Student: This site mixes exposed aromatic rings with loop backbone and acidic side chains. How can a small helical binder cover the greasy parts without stranding the polar ones?

Tutor: That is the problem posed by our target, a DUF3299 domain-containing protein from Cytophagales. Nothing here is measured: the structures and all effects on binding are a model's predictions.

Student: Here is the target sequence: MVRITLILLFFFSCSISYSQTKINWLTLKDVSFIDKWSDEVDAYFYFPTFGPSVKDLEGKEVVIRGYVLPIDPENNFYILSQNPFASCFFCGSAGPESIIELGLKNKKDKFDMDQVVTMKGILRLNKEDIYHCNYILDKAEVVKK

And the starting binder, a 63-residue minibinder: PREAFERFQSFLQADDFDEEAFEEFFAERNGLTPEEFRNNDPAQRQYKQQLAFVKRFRKRRKR

The two are predicted to dock like this:
């Protein structure tokens, strides 16, 4: 009886399943920012306070559709953007909540500018590392184009 | 054309960062003359954040 119960609890605990959660850019708007001066880069940066709906998604696999921006493809720096380049964060038309840094699962993946994809990955919330975006998808890969 | 995206990439990748040229690029992308840009508080705030991104990215590439 006890051994059967322990086996069932062990299997339940070892069967950690991350369900895929479909999100959109409205979900990612659950964040607020304050401007902070950084002596390290001699500039202001956005300091995020993440809201409960994005905090609940941290560490989970999510699926989201957007425009790929190959900012520095030779160094594997790709962005998933709510908007095409002409109206994106980098052109001053949208806030930092409108971009996701992609940690590609396959570093051989290549994308064209403004390519529309549905991307999956593990959502990471970045509050303190000023060298990375506030939203990051780890192990990111295309689900469909 | 795609020249604007390639121009943006060039600012990130250049050995020396031309901040004056980047400011002009940003103002042009927003349809502003230099005078309009100088007096436009929302555009100035957005520019400062783009400038901060570029500076952070360039430092990241060097690490």

Each mutant is compared with the parent sequence, the best design so far, and every edit is on the binder. What does F8R do, in helix 1?

Tutor: It gives a large predicted loss. Binder F8 rests against the target's I71, F85 and F90. Arginine keeps both rings but loses I71, and the binder shifts position. A charge probably suits this greasy patch poorly.

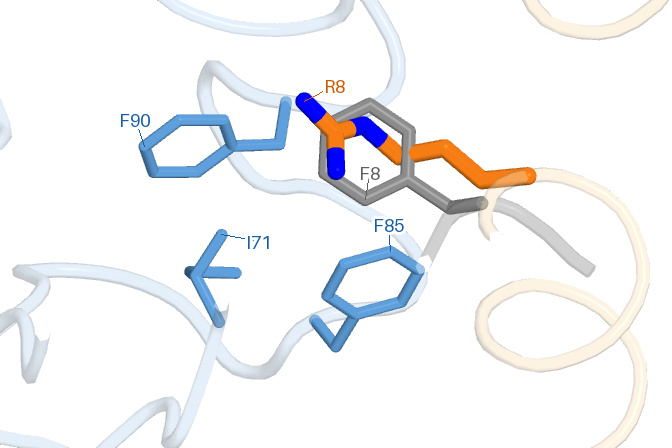
F8R beside target I71, F85 and F90, with the old side chain in gray, the new one in orange and target residues in blue. Here and below, any dashes link polar atoms that lie close in one sampled model; a bond that most other predictions lack is treated as absent in the text.

Student: And F5Q, a turn earlier in that helix?

Tutor: The mutant is predicted to bind far more weakly. Binder F5 spans the target's L69, P70, I71, F85 and M113, while glutamine reaches only F85 and M113. A flexible amide seems unable to replace the ring's broad nonpolar surface.

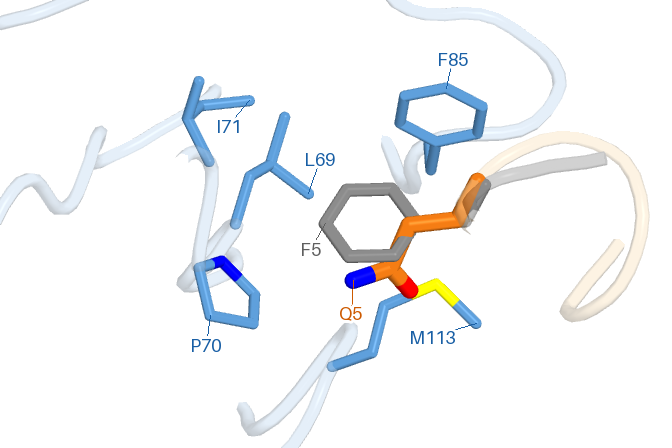
F5Q with target L69, P70, I71, F85 and M113.

Student: What about L12R, F53A, F57L and R60S together?

Tutor: The predicted loss is large. Binder R12 gains a salt bridge to target D72, and L57 still touches target F77. But A53 gives up the target's F77 and F90, and S60 abandons arginine's salt bridge to target E101 and hydrogen bonds to Y131 and H132. Shrinking helix 4's side chains plausibly costs more than the new bridge returns, though no edit is isolated.

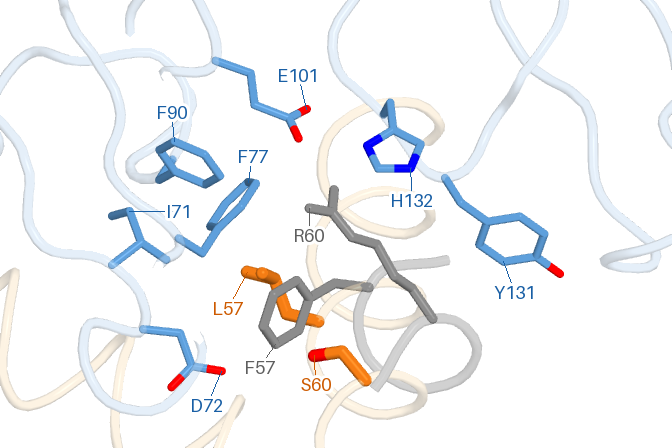
R60S and F57L with target I71, D72, F77, F90, E101, Y131 and H132.

Student: How does R29A fare, in helix 2?

Tutor: Predicted binding is essentially unchanged, so the parent sequence stays. The arginine only grazes the target's A86 and C91, and alanine makes no lasting contact. There is apparently little to lose.

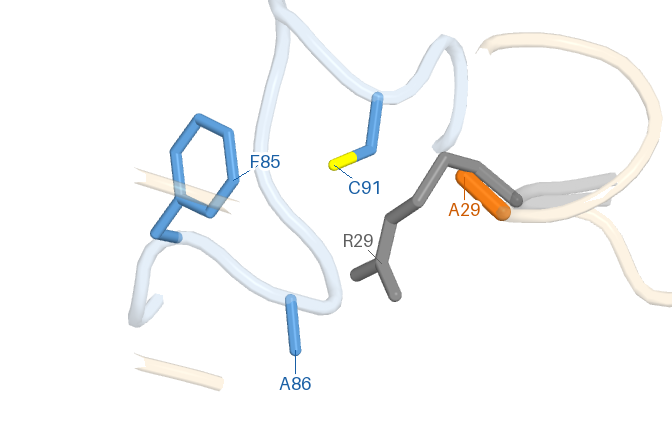
R29A near target F85, A86 and C91.

Student: What happens with F5Y, K48R, F53M and K59I?

Tutor: Together they bring a large predicted loss. Binder Y5 hydrogen-bonds to the backbone of target P70 but leaves L69 and I71. M53 trades the target's F77 and F90 for C133, I59 loses lysine's hydrogen bond to the target's E40 backbone, and R48 remains peripheral. Poorer hydrophobic packing may be responsible, but the edits can't be separated.

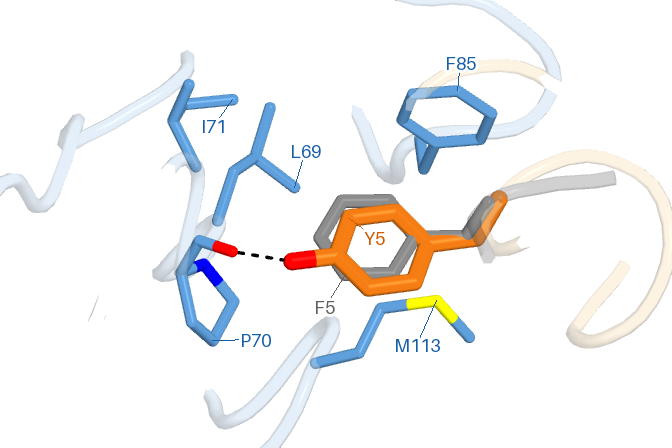
F5Y with target L69, P70, I71, F85 and M113.

Student: And N30V, A52Y, R56F and K59H?

Tutor: That mutant is predicted to bind more weakly. Binder Y52 gains the target's V41 and F45, and F56 adds target Y131. However, binder positions 30, 56 and 59 lose their hydrogen bonds to the target backbone at C91, I130 and E40, respectively. The extra aromatic packing may not repay those polar contacts.

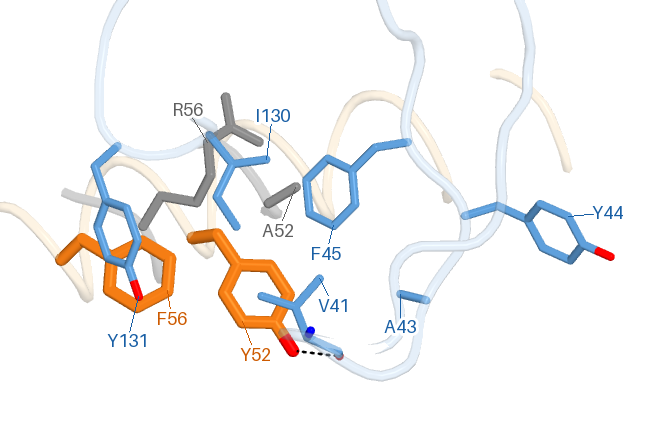
R56F and A52Y with target V41, A43, Y44, F45, I130 and Y131.

Student: What does F57Y do, in helix 4?

Tutor: It gives a predicted gain and becomes the parent sequence. The ring still lies against the target's D72 and F77, and now hydrogen-bonds to D72, as does binder Q13. Tyrosine probably fits because a carboxylate sits beside an aromatic ring here, so its hydroxyl finds a partner at no cost in packing.

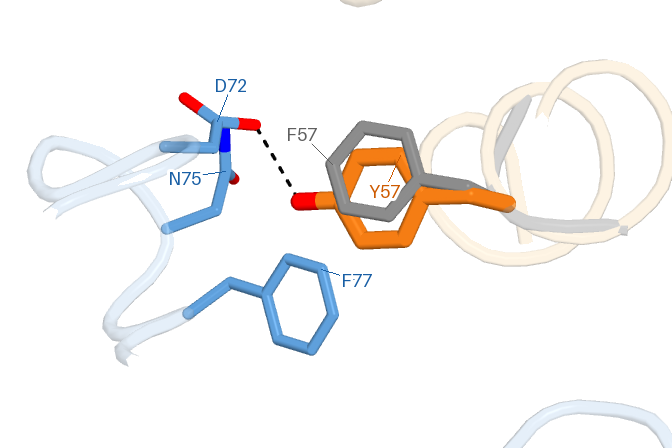
F57Y with target D72, N75 and F77.

Student: And Q49F, in the same helix?

Tutor: There is no real change in predicted binding, and the edit isn't kept. Glutamine hydrogen-bonds to target D35 and touches Y46. Phenylalanine gives up that bond but spreads over the target's D35, Y44, F45 and Y46. The exchange may simply balance out.

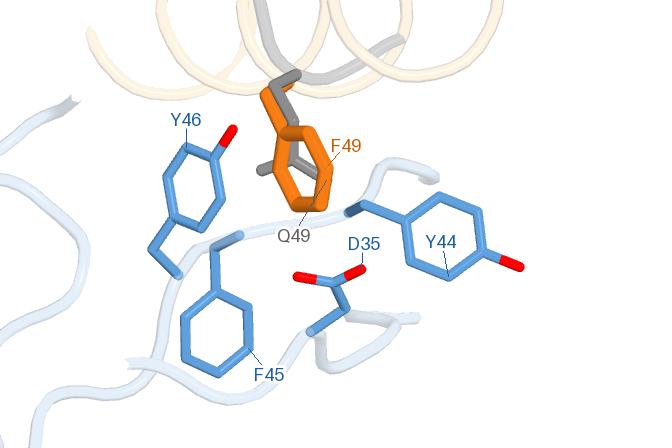
Q49F with target D35, Y44, F45 and Y46.

Student: What about F8Q, K59L, R60G and R63I?

Tutor: Binding is predicted to be much weaker. Binder Q8 holds only target F85, and G60 loses the whole network with the target's F77, E101, Y131 and H132. L59 and I63 both lean on target Y131, though L59 drops the E40 backbone bond. Losses at 8 and 60 are the likely causes, and glycine may also loosen the helix.

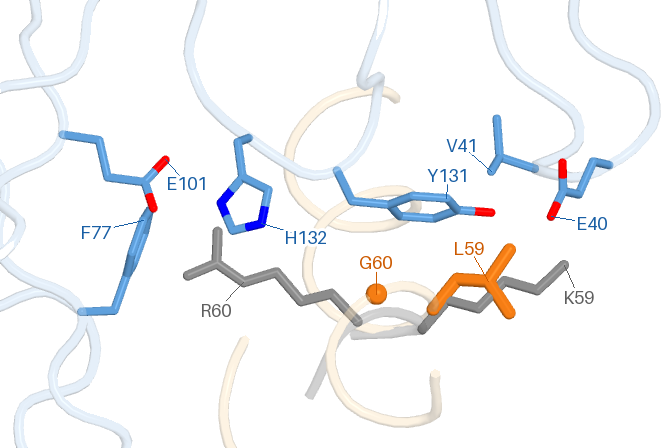
R60G and K59L with target E40, V41, F77, E101, Y131 and H132.

Student: How does Q9L fare, back in helix 1?

Tutor: It is a predicted loss. Glutamine hydrogen-bonds to the backbone of the target's P70 and I71, whereas leucine can only rest against I71. Nearby, binder F5 loses target L69 and binder F8 loses target I71. The amide seems to hold its aromatic neighbours in place: even hydrophobic target residues can need a polar partner for their backbone.

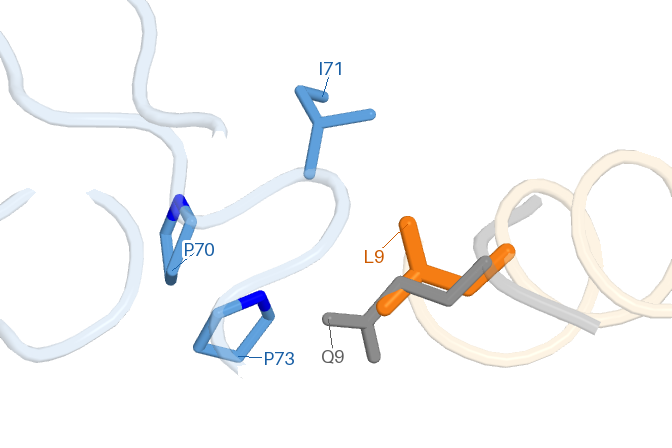
Q9L with target P70, I71 and P73.

Student: And F5L, F26M, F53V and R56K?

Tutor: A large predicted loss follows. Binder L5 misses the target's L69 and I71, M26 only brushes the loop around target C91, and V53 leaves the target's F77, F89 and F90. K56 touches target Y131 but loses arginine's backbone hydrogen bonds. Removing three rings probably leaves too much surface uncovered, though each edit's share is unknown.

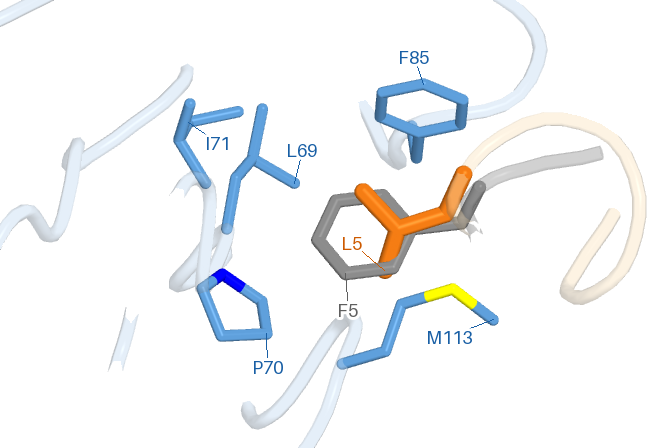
F5L with target L69, P70, I71, F85 and M113.

Student: What about F5L with Y57V, R60H and R61H?

Tutor: This mutant is predicted to bind far more weakly. Binder L5 again misses the target's L69 and I71. Target D72 loses its hydrogen bond from binder 57 and its salt bridge from 61, and target E101 loses its bridge from 60. Both histidines meet target N75 instead, and the binder shifts. Shorter and mostly neutral, histidine is probably a poor substitute for arginine here.

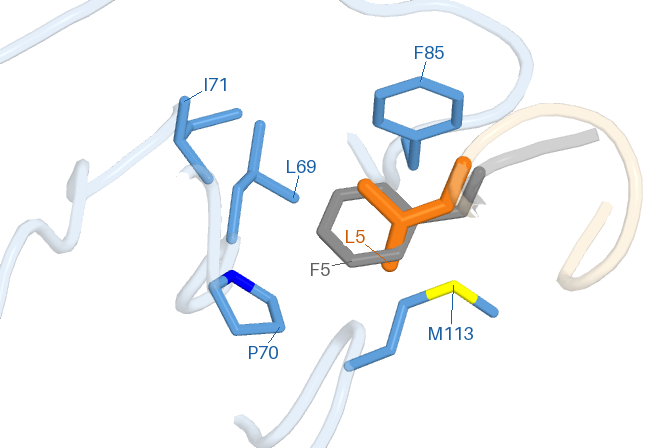
F5L with target L69, P70, I71, F85 and M113.

Student: What do A27L, R29A, R45K and R56M do?

Tutor: They give a predicted gain, and all four join F57Y in the parent sequence. The edited residues' own contacts don't explain it. Binder L27 has no stable target contact, A29 and K45 have only glancing ones, and M56 exchanges the target's V41, Y44, F45 and I130 for Y131. Elsewhere, binder Q46 gains hydrogen bonds to the target backbone at F89 and A94 and packs against S93. Better seating on that loop may help, but no single edit can be credited, and R29A alone was neutral earlier.

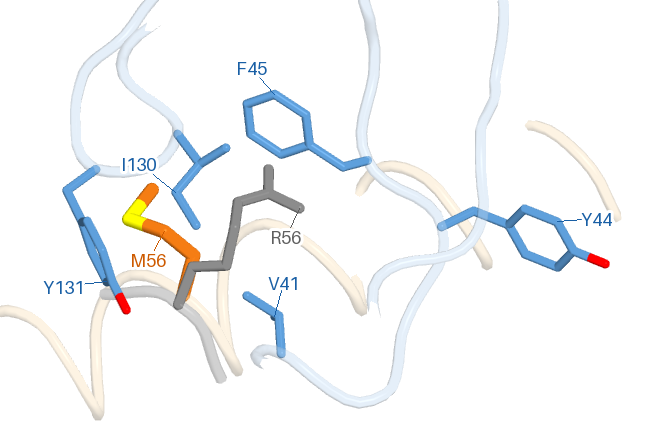
R56M with target V41, Y44, F45, I130 and Y131.

Student: And F8M, in helix 1?

Tutor: The result is a predicted loss. Methionine keeps the target's F85 and F90 but loses I71, which arginine and glutamine also miss. Being nonpolar is apparently not enough, and the ring's shape may be what bridges all three.

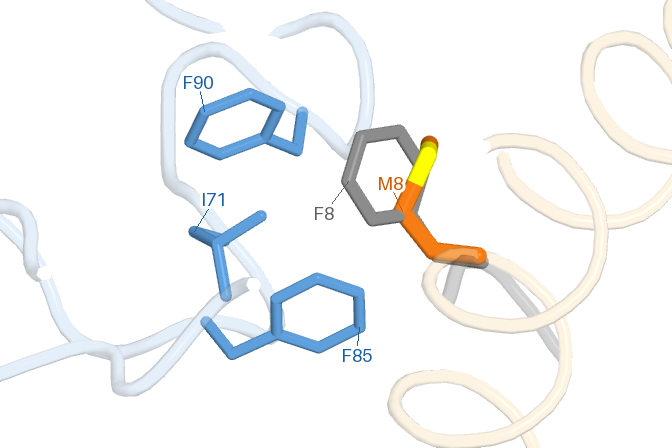
F8M with target I71, F85 and F90.

Student: What about P1L, L12I, F25L and K45P?

Tutor: The predicted loss is large. Binder L1 gains packing on the target's A86 and M113, and I12 on I71 and D72, while positions 25 and 45 have little contact before or after. Yet binder F5 and Q9 lose their contacts with target I71, and binder Q46 its bond to target F89. Proline might distort helix 4, or branched isoleucine unsettle helix 1, but the cause is unresolved.

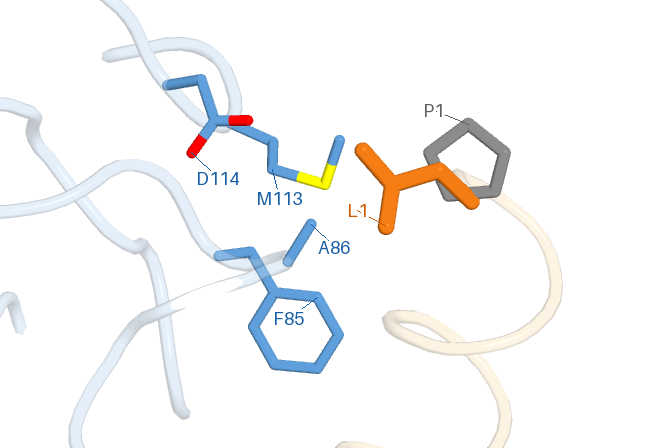
P1L with target F85, A86, M113 and D114.

Student: How does Q49L fare, in helix 4?

Tutor: Predicted binding stays about level, and the parent sequence stands. Leucine touches the target's Y46 and F89 just as glutamine does, though binder K55 loses a salt bridge to target D42. With phenylalanine also neutral, position 49 looks tolerant.

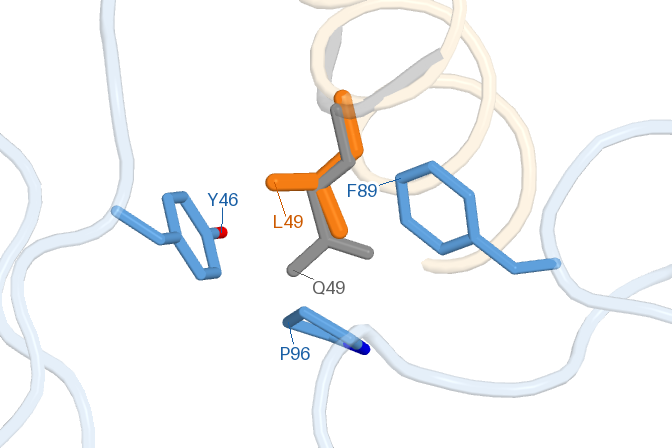
Q49L with target Y46, F89 and P96.

Student: And F5Y, Q50M, F53W and K59L?

Tutor: The mutant is predicted to bind much more weakly. Binder Y5 again bonds to target P70 while losing L69 and I71, although W53 keeps the target's F77, F89 and F90. M50 forfeits hydrogen bonds to the target backbone at F89 and G92, L59 the one at E40, and binder Q46 lets go of F89, S93 and A94. Losing hold of that loop plausibly contributes, though the edits come as a group.

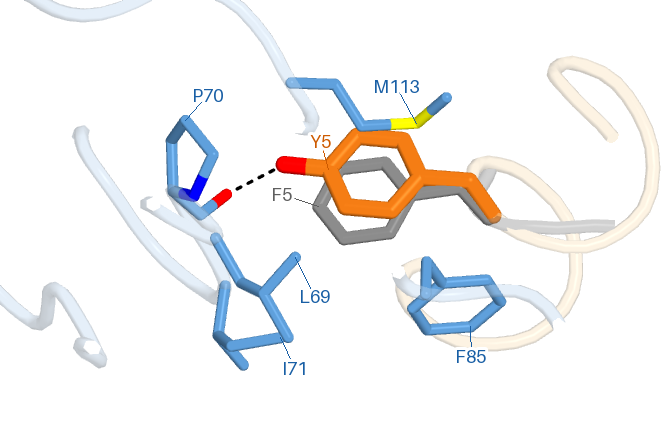
F5Y with target L69, P70, I71, F85 and M113.

Student: Which design is best overall?

Tutor: The one carrying A27L, R29A, R45K, R56M and F57Y. It has a confidently modelled interface and is predicted to bind far more tightly than the start.

Its sequence is: PREAFERFQSFLQADDFDEEAFEEFFLEANGLTPEEFRNNDPAQKQYKQQLAFVKMYRKRRKR

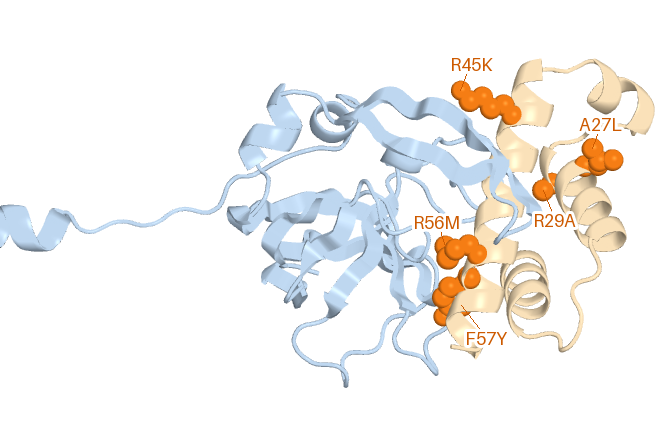
The final complex, with the target in pale blue, the binder in pale orange and side chains that differ from the start as orange spheres.

Student: So what does this target want from a binder?

Tutor: The predictions favor phenylalanine at binder positions 5 and 8, covering the target's patch around I71 and F85, with glutamine at 9 bonding to the adjacent backbone. At 57 they favor tyrosine, which serves both target F77 and D72. Single edits support all four choices.

Evidence from combined edits is less certain, but favors binder F53 against the target's F77, F89 and F90, and binder R60 and R61 paired with target E101 and D72. Binder Q46, Q50 and N30 supply hydrogen bonds to the target loop from F89 to A94, and binder K59 to the backbone of target E40. Binder positions 29 and 49 tolerate the changes tried.

The predictions argue against replacing the central rings with smaller or charged side chains, shortening the arginines that meet the target's acids, or adding hydrophobic contact at the cost of hydrogen bonds to its backbone.